Side-chain replacements in a nanobody against a YHS domain protein

The target is a protein containing a YHS domain, and the sequence used here may cover only one of its domains.

Target sequence: MSGTTGQRDRQMPGMTIGVMGSAGGDITAEVREQAYRLGEEIARRGLVLLTGACPGIPQESVKGASAHGGLVVGISPALDFAEHVQRYHSPTRGYNAIVYTGSGLMGREIENIRSSDAVVFISGRVGTLGEFAIAYDEGNIIGLLRGSGGITDHLPEIIQKLAKRTRAIVCIDDDPIGLLDQLEKVYRERERPQQLKLLTQHNPDGVEEGNGGQADAVQGQPA

Starting nanobody sequence: EVQLVESGGGLVQPGGSLRLSCAASGRSLIYDTLAWYRQAPGKGRELVAGINIQGSTKYADSVKGRFTISRDNAKNTLYLQMNSLRPEDTAVYYCAATGFIFQELEYLSEELLDYWGQGTLVTVSS

Folding the sequences together gives this model.
Amino acid sequence: MSGTTGQRDRQMPGMTIGVMGSAGGDITAEVREQAYRLGEEIARRGLVLLTGACPGIPQESVKGASAHGGLVVGISPALDFAEHVQRYHSPTRGYNAIVYTGSGLMGREIENIRSSDAVVFISGRVGTLGEFAIAYDEGNIIGLLRGSGGITDHLPEIIQKLAKRTRAIVCIDDDPIGLLDQLEKVYRERERPQQLKLLTQHNPDGVEEGNGGQADAVQGQPA
Amino acid sequence: EVQLVESGGGLVQPGGSLRLSCAASGRSLIYDTLAWYRQAPGKGRELVAGINIQGSTKYADSVKGRFTISRDNAKNTLYLQMNSLRPEDTAVYYCAATGFIFQELEYLSEELLDYWGQGTLVTVSS
């Protein structure tokens, strides 16, 4: 279950996998099983599962992860637990924590994507296309589960026709285990070294505010 | 299993031309960033040319204007047209693929290329 050397002395968060897809509609049993298997493998590898705390494909991945003791975090559009269950009718089962953003359904997508080290798309409709556009433009590591139907099966063709090139890396596989293999490899080889470089000037416990008479100016490091 | 097989290498006189091919099996190359690398005797491998999913290309300065990378998605094949060959072009030429969509050719590196062929020798001499 241990992922890397130094996991007990963690200086940064573990690799976080965002899972996106249809919150409902015509989701076949086969696609639900693939989402479940992805969540299961995320947990088995000791990775963090992140979702928009919505039903459908994301919740199938939560079922898989929670069944194997995974660390599961939901990014809710709601202001609090009451709004989450009463207004949004959103899932609660299987989450270790739910972050209540108050950002609404669409606003929460940005927090979800930016909080993920890699984002996996499975099936999906127009909302999933919107999430893909954010991830693509932000330059994320992206996984597409080929054969899952919906908008996901069309995304490589859309990318091929786009004029704008981004830093996004897009892995494609019809098997969730193989897809996760690719995502971890890309993360380890491309993103993790960049993150470690940033840490050379970082205090893992943060920098406490000064006590002087000056305004709270922070000695800037590049972002 | 993914396999890349180069062909078209051989002996050619300076000023001559060759066309290298790289046939892929076990995977469609249609979405990959594809590249040609070369390794001269006693030297490290170096990028010769790359092409991405949108058809943008990059060339090493030493081959610009003489070499043309292209792909034929219907045949799942990558090509390198090499014209005005020079003795310093003598090397083993490798085709390679990222295995994922990668677009920024200026940052392409060996570490991003998951699949490699076994190479084809090009010798340019009198």

The site centers on a target strand running from Ile169 to Ile172. A positively charged loop bearing Arg165 and Arg167 leads into it, and nearby helices present Tyr136, Ile159, Gln160 and the stretch from Gln182 to Arg190. The starting nanobody meets the strand and loop with CDR3, while CDR1 and CDR2 lie against the helix around Ile159.

Residues are numbered sequentially along each chain, without an antibody numbering scheme. All structures and changes in binding are computed rather than measured.

1. The first mutant makes replacements N52S and E104M in the starting design. Binder Asn52, in CDR2, has no lasting target contact, while Glu104, in CDR3, rests against target Thr166 and Arg167. Computed binding goes down sharply, and the starting design remains the current lead. The mutant cannot be placed reliably on the target, so there are no new contacts to interpret. Removing a negative charge beside an arginine-rich loop is one plausible cause.

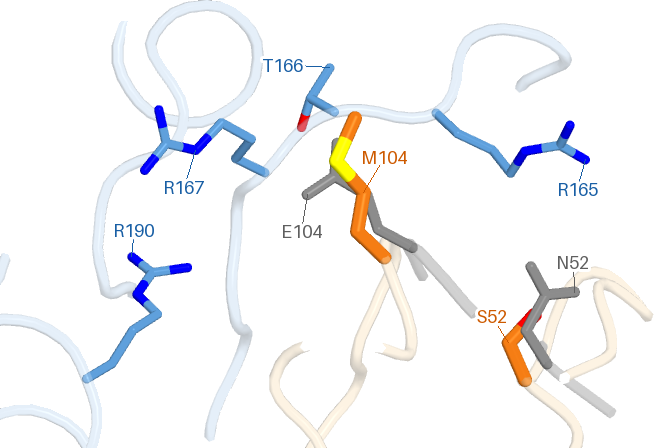
E104M and N52S are shown with target Arg165, Thr166 and Arg167, with old side chains in gray, new ones in orange and target residues in blue. In every panel, a dashed line is a polar contact in that particular model; the description keeps to bonds found in a majority of the models.

2. Replacements F102I and Q103I alter neighbors in CDR3. Binder Phe102 touches target Ile169, and Gln103 hydrogen-bonds to target Tyr136 and leans on Arg165. Predicted affinity increases, making this mutant the current lead. Ile102 keeps the Ile169 contact, Ile103 sits against target Tyr136, Arg165 and Thr166, and binder Leu112 now reaches target Lys185. Nonpolar packing may outweigh the lost hydrogen bond, although either replacement could be responsible.

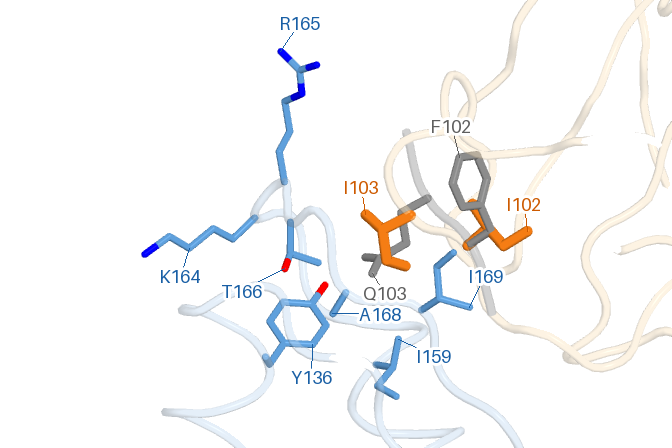
Q103I and F102I are shown with target Tyr136, Arg165, Thr166 and Ile169.

3. Next come E104D and Y107F. In the current lead, Glu104 forms a salt bridge with target Arg165 and a hydrogen bond to the Thr166 backbone. Binder Tyr107 lies against target Arg167 and Arg190, hydrogen-bonding to the former. The pair is expected to help, and both are carried forward. Asp104 touches Arg165 and pairs backbone to backbone with Thr166, while Phe107 still contacts both of its arginines. Binder Ile103 gains a backbone hydrogen bond with target Ala168, suggesting that CDR3 settles more closely along the loop.

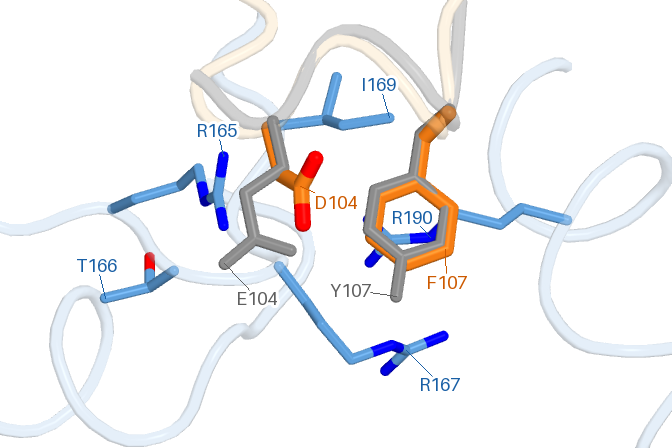
E104D and Y107F are shown with target Arg165, Thr166, Arg167 and Arg190.

4. This mutant combines F100W and E111R. Binder Phe100 covers target Ile169, Cys171, Gln182 and Val186, while Glu111 touches target Glu189 and hydrogen-bonds through its backbone to Lys185. By the model, the mutant is less likely to bind, so the current lead stands. Trp100 adds a Lys185 contact and a hydrogen bond to Gln182, and Arg111 keeps the same partners. The contacts do not explain the loss, though tryptophan may be too bulky here.

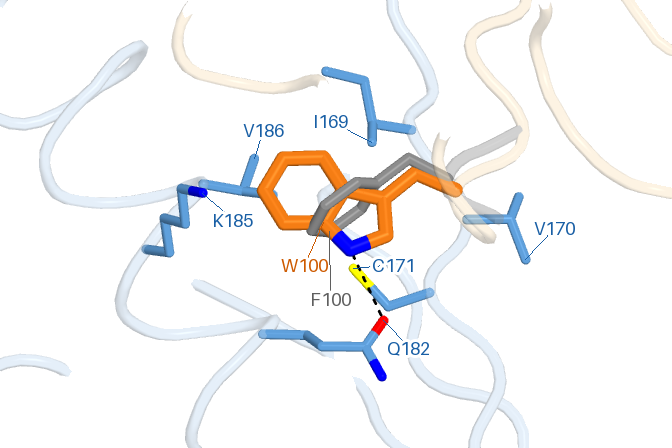
F100W is shown with target Ile169, Cys171, Gln182, Lys185 and Val186.

5. In CDR2, I53N and Q54R replace two residues that touch target Gln160. Binder Gln54 also hydrogen-bonds to target Tyr136 and the backbones of Ile159 and Leu162. Predicted affinity decreases, and neither replacement is kept. Asn53 bonds to Gln160 through its backbone, Arg54 retains only the Leu162 hydrogen bond, and binder Ile103 loses its bond with target Ala168. Glutamine both donates and accepts hydrogen bonds, a role that arginine probably cannot fill, and the lost isoleucine packing may also count.

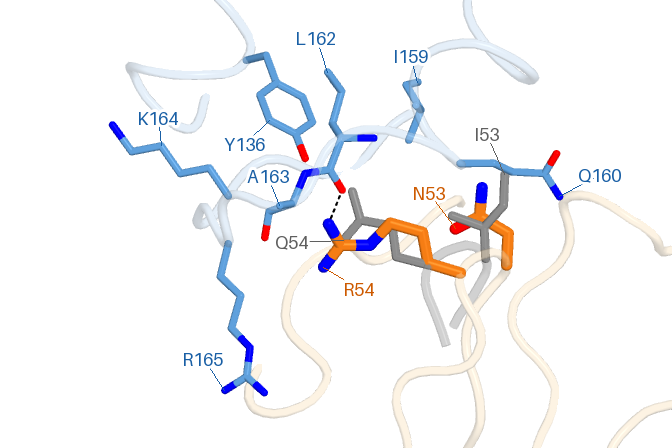
Q54R and I53N are shown with target Tyr136, Ile159, Gln160 and Leu162.

6. Replacements I53Y and S109T change binder Ile53, which rests on target Gln160, and Ser109, which only grazes target Glu189. Computed binding stays about level, and the current lead is retained. Tyr53 spreads over target Pro156, Ile159 and Gln160 and adds hydrogen bonds, while Thr109 finds no stable partner. Binder Ile101, however, loses contact with target Ile159 and Ile172, so gains and losses may cancel.

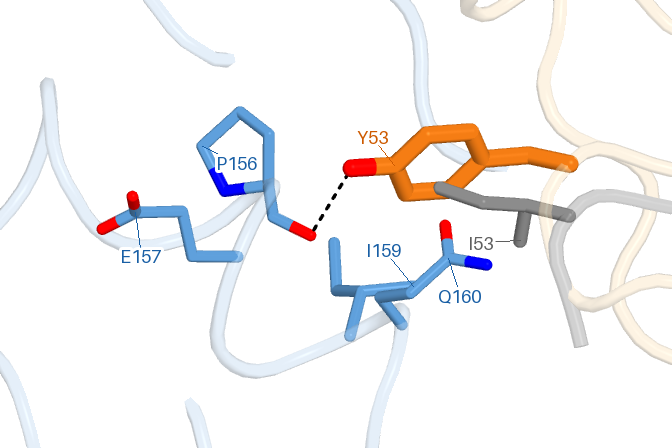
I53Y is shown with target Pro156, Ile159 and Gln160.

7. The next mutant carries I53L and F100I. Binder Ile53 touches target Gln160, and Phe100 spans target Ile169, Cys171, Gln182 and Val186. Computed binding goes up, and this becomes the current lead. Leu53 reaches both Ile159 and Gln160, whereas Ile100 touches only Cys171. In CDR1, Ile30 gains a backbone hydrogen bond to Gln160, and Tyr31 meets target Glu157 and Gln160. A closer fit on this helix may more than repay the loss of binder Asp104's bond with target Thr166.

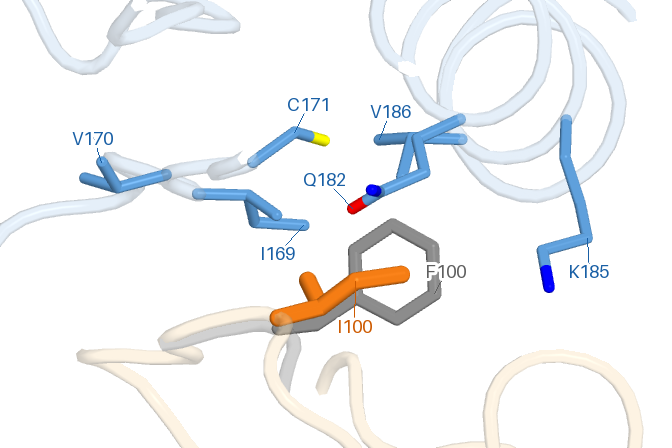
F100I is shown with target Ile169, Cys171, Gln182 and Val186.

8. I30N and I100H put polar residues in place of two binder isoleucines. Ile30 bonds through its backbone to target Gln160, and Ile100 sits on target Cys171. Predicted affinity decreases steeply, leaving the current lead in place. Asn30 hardly reaches Gln160, while His100 keeps Cys171 and hydrogen-bonds to target Gln182. Binder Leu112 and Asp114 both lose hold of target Lys185, breaking a salt bridge. The new bond probably cannot offset these losses and the cost of taking polar groups out of water.

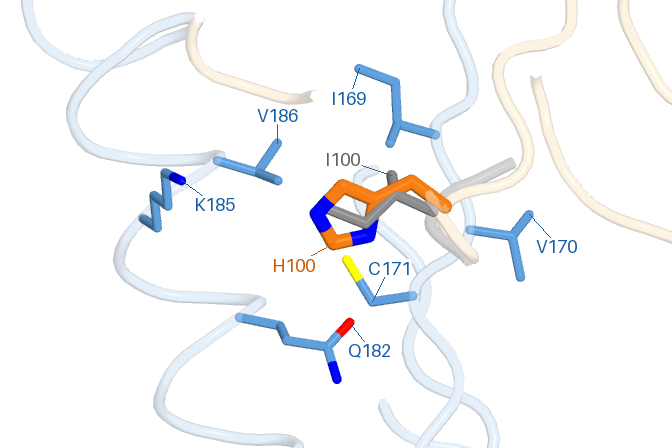
I100H is shown with target Cys171, Gln182 and Lys185.

9. This mutant pairs I101T with F107R. Binder Ile101 nestles against target Ile159, Val170 and Ile172, sharing a backbone hydrogen bond with Val170, and Phe107 lies on target Arg167 and Arg190. The pair is expected to hurt badly and is dropped. Thr101 retains only its Val170 interactions. Arg107 makes new hydrogen bonds but brings a positive charge close to both target arginines. Lost hydrophobic packing and charge repulsion are both likely contributors.

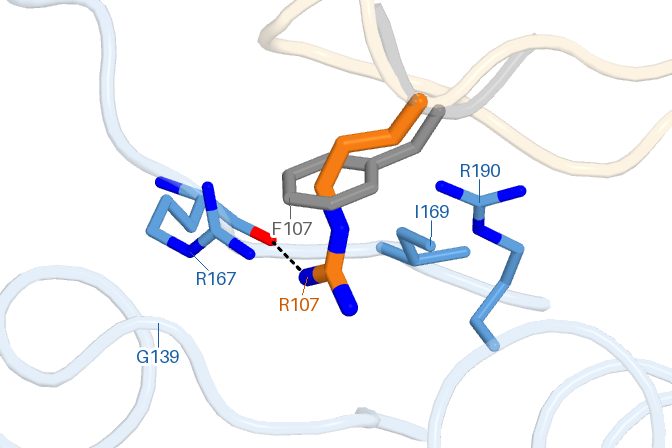
F107R is shown with target Arg167, Ile169 and Arg190.

10. Replacements I30L and L53H lie beside target Gln160, which hydrogen-bonds to the backbone of binder Ile30. Binder Leu53 touches both Gln160 and Ile159. The model makes this mutant less likely to bind, and the current lead stays. Leu30 loses the hydrogen bond, while His53 keeps both partners and adds a backbone bond to Gln160. Binder Ile103 also slips off target Thr166. These small shifts give no clear explanation, though histidine may suit the patch less well than the more hydrophobic leucine.

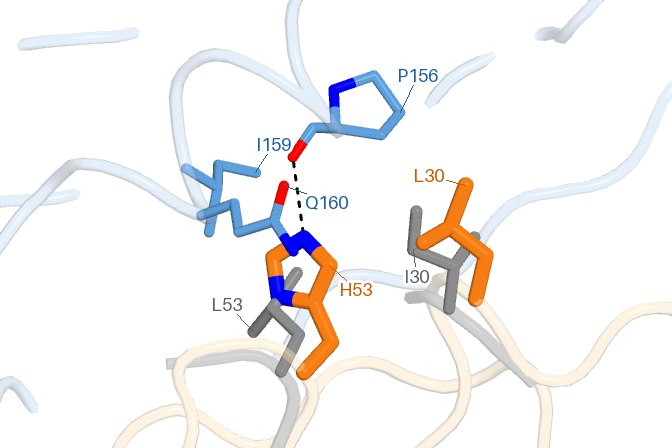
L53H and I30L are shown with target Pro156, Ile159 and Gln160.

11. With L53N and F107G, the changes fall on binder Leu53, against target Ile159 and Gln160, and Phe107, against target Arg167 and Arg190. Computed binding goes down, so neither is adopted. Asn53 touches only Gln160, and Gly107 merely brushes Arg190. Both replacements remove nonpolar surface from the interface, which probably accounts for the decline.

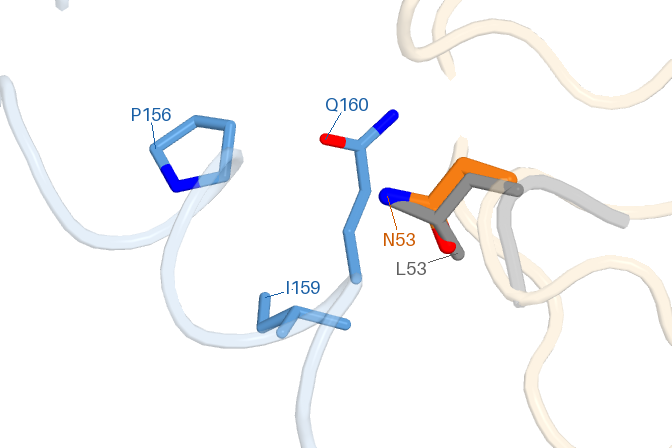
L53N is shown with target Pro156, Ile159 and Gln160.

12. E111R and D114Q replace two acidic CDR3 residues. Glu111 sits near the like charge of target Glu189, and Asp114 forms a salt bridge with target Lys185. Predicted affinity is essentially unchanged, and so the current lead is kept. Arg111 now makes a salt bridge with Glu189, while Gln114 leaves Lys185 and scarcely meets target Gln182. One salt bridge appears to have been traded for another.

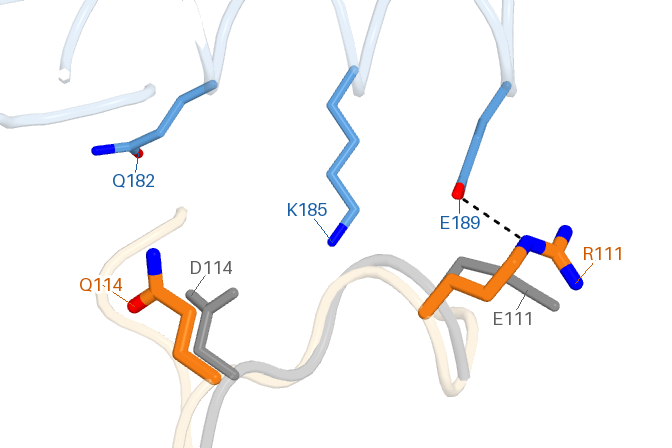
E111R and D114Q are shown with target Gln182, Lys185 and Glu189.

13. The replacements here are I100K and D104Q. Binder Ile100 contacts target Cys171, and Asp104 contacts target Arg165. By the model, binding becomes far less likely, and the mutant is set aside. The nanobody shifts position: Lys100 pairs its backbone with target Ile172, Gln104 moves to target Thr166, and CDR1 loses its contacts with target Glu157 and Gln160. Both replacements make the binder more positive, which plausibly suits this basic site poorly.

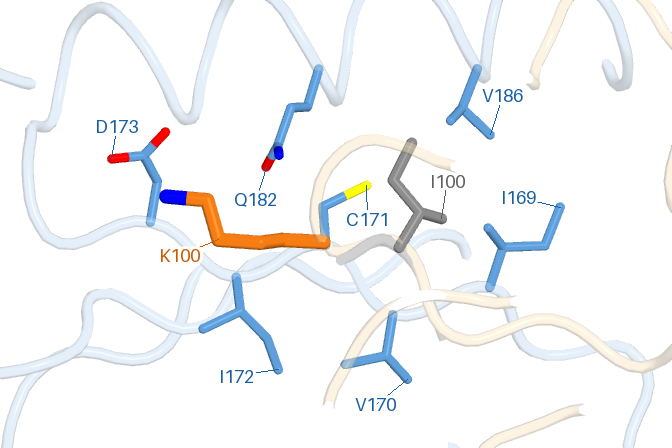
I100K is shown with target Cys171, Ile172 and Gln182.

14. This mutant carries E106D and F107Y. Binder Glu106 has no consistent target partner, and Phe107 rests on target Arg167 and Arg190. The pair is expected neither to help nor to hurt, and the current lead stands. Asp106 gains a salt bridge with target Arg165, and Tyr107 keeps the ring contacts while hydrogen-bonding to Arg167. These polar bonds may do little more than replace interactions with water.

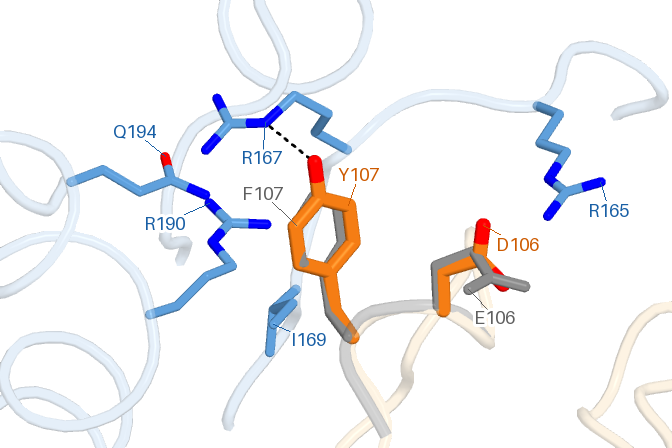
F107Y and E106D are shown with target Arg165, Arg167 and Arg190.

The best design overall is mutant 7, which carries I53L, F100I, F102I, Q103I, E104D and Y107F. Its predicted binding is far better than that of the starting design, and its interface is modelled with confidence.

Final sequence: EVQLVESGGGLVQPGGSLRLSCAASGRSLIYDTLAWYRQAPGKGRELVAGINLQGSTKYADSVKGRFTISRDNAKNTLYLQMNSLRPEDTAVYYCAATGIIIIDLEFLSEELLDYWGQGTLVTVSS

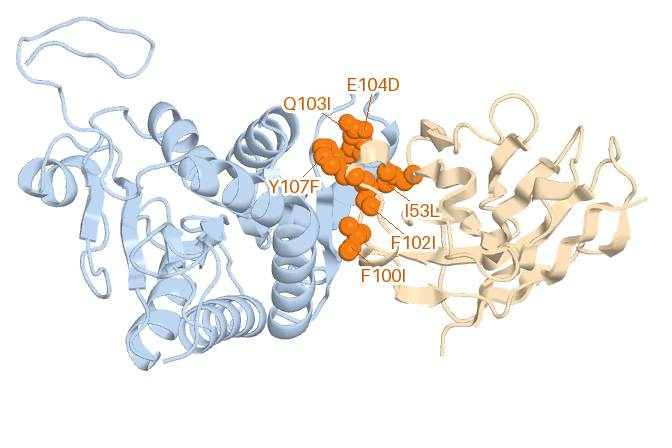
The final complex shows the target in pale blue and the binder in pale orange, with side chains that differ from the start as orange spheres.

Because every mutant changes two residues, the preferences at single positions are inferences. The predictions favor a CDR3 that pairs its backbone with target Ala168 and Val170 and presents isoleucines at binder positions 100 to 103, with Ile101 reaching target Ile159 and Ile172. Beside the target's arginines, they favor an acidic residue at binder position 104 and an aromatic ring, phenylalanine or tyrosine, at 107. Around target Gln160, they favor a hydrophobic residue such as leucine at binder position 53, supported by Ile30, Tyr31 and the hydrogen bonds of Gln54. Binder Leu112 and Asp114 hold target Lys185, although a salt bridge to Glu189 appears able to stand in for the one from Asp114.

The predictions disfavor mutants with tryptophan, histidine or lysine at binder position 100, threonine at 101, an uncharged residue at 104, arginine or glycine at 107, and asparagine or histidine at 53. Overall, they favor well-fitted nonpolar side chains and compatible charge over extra side-chain hydrogen bonds.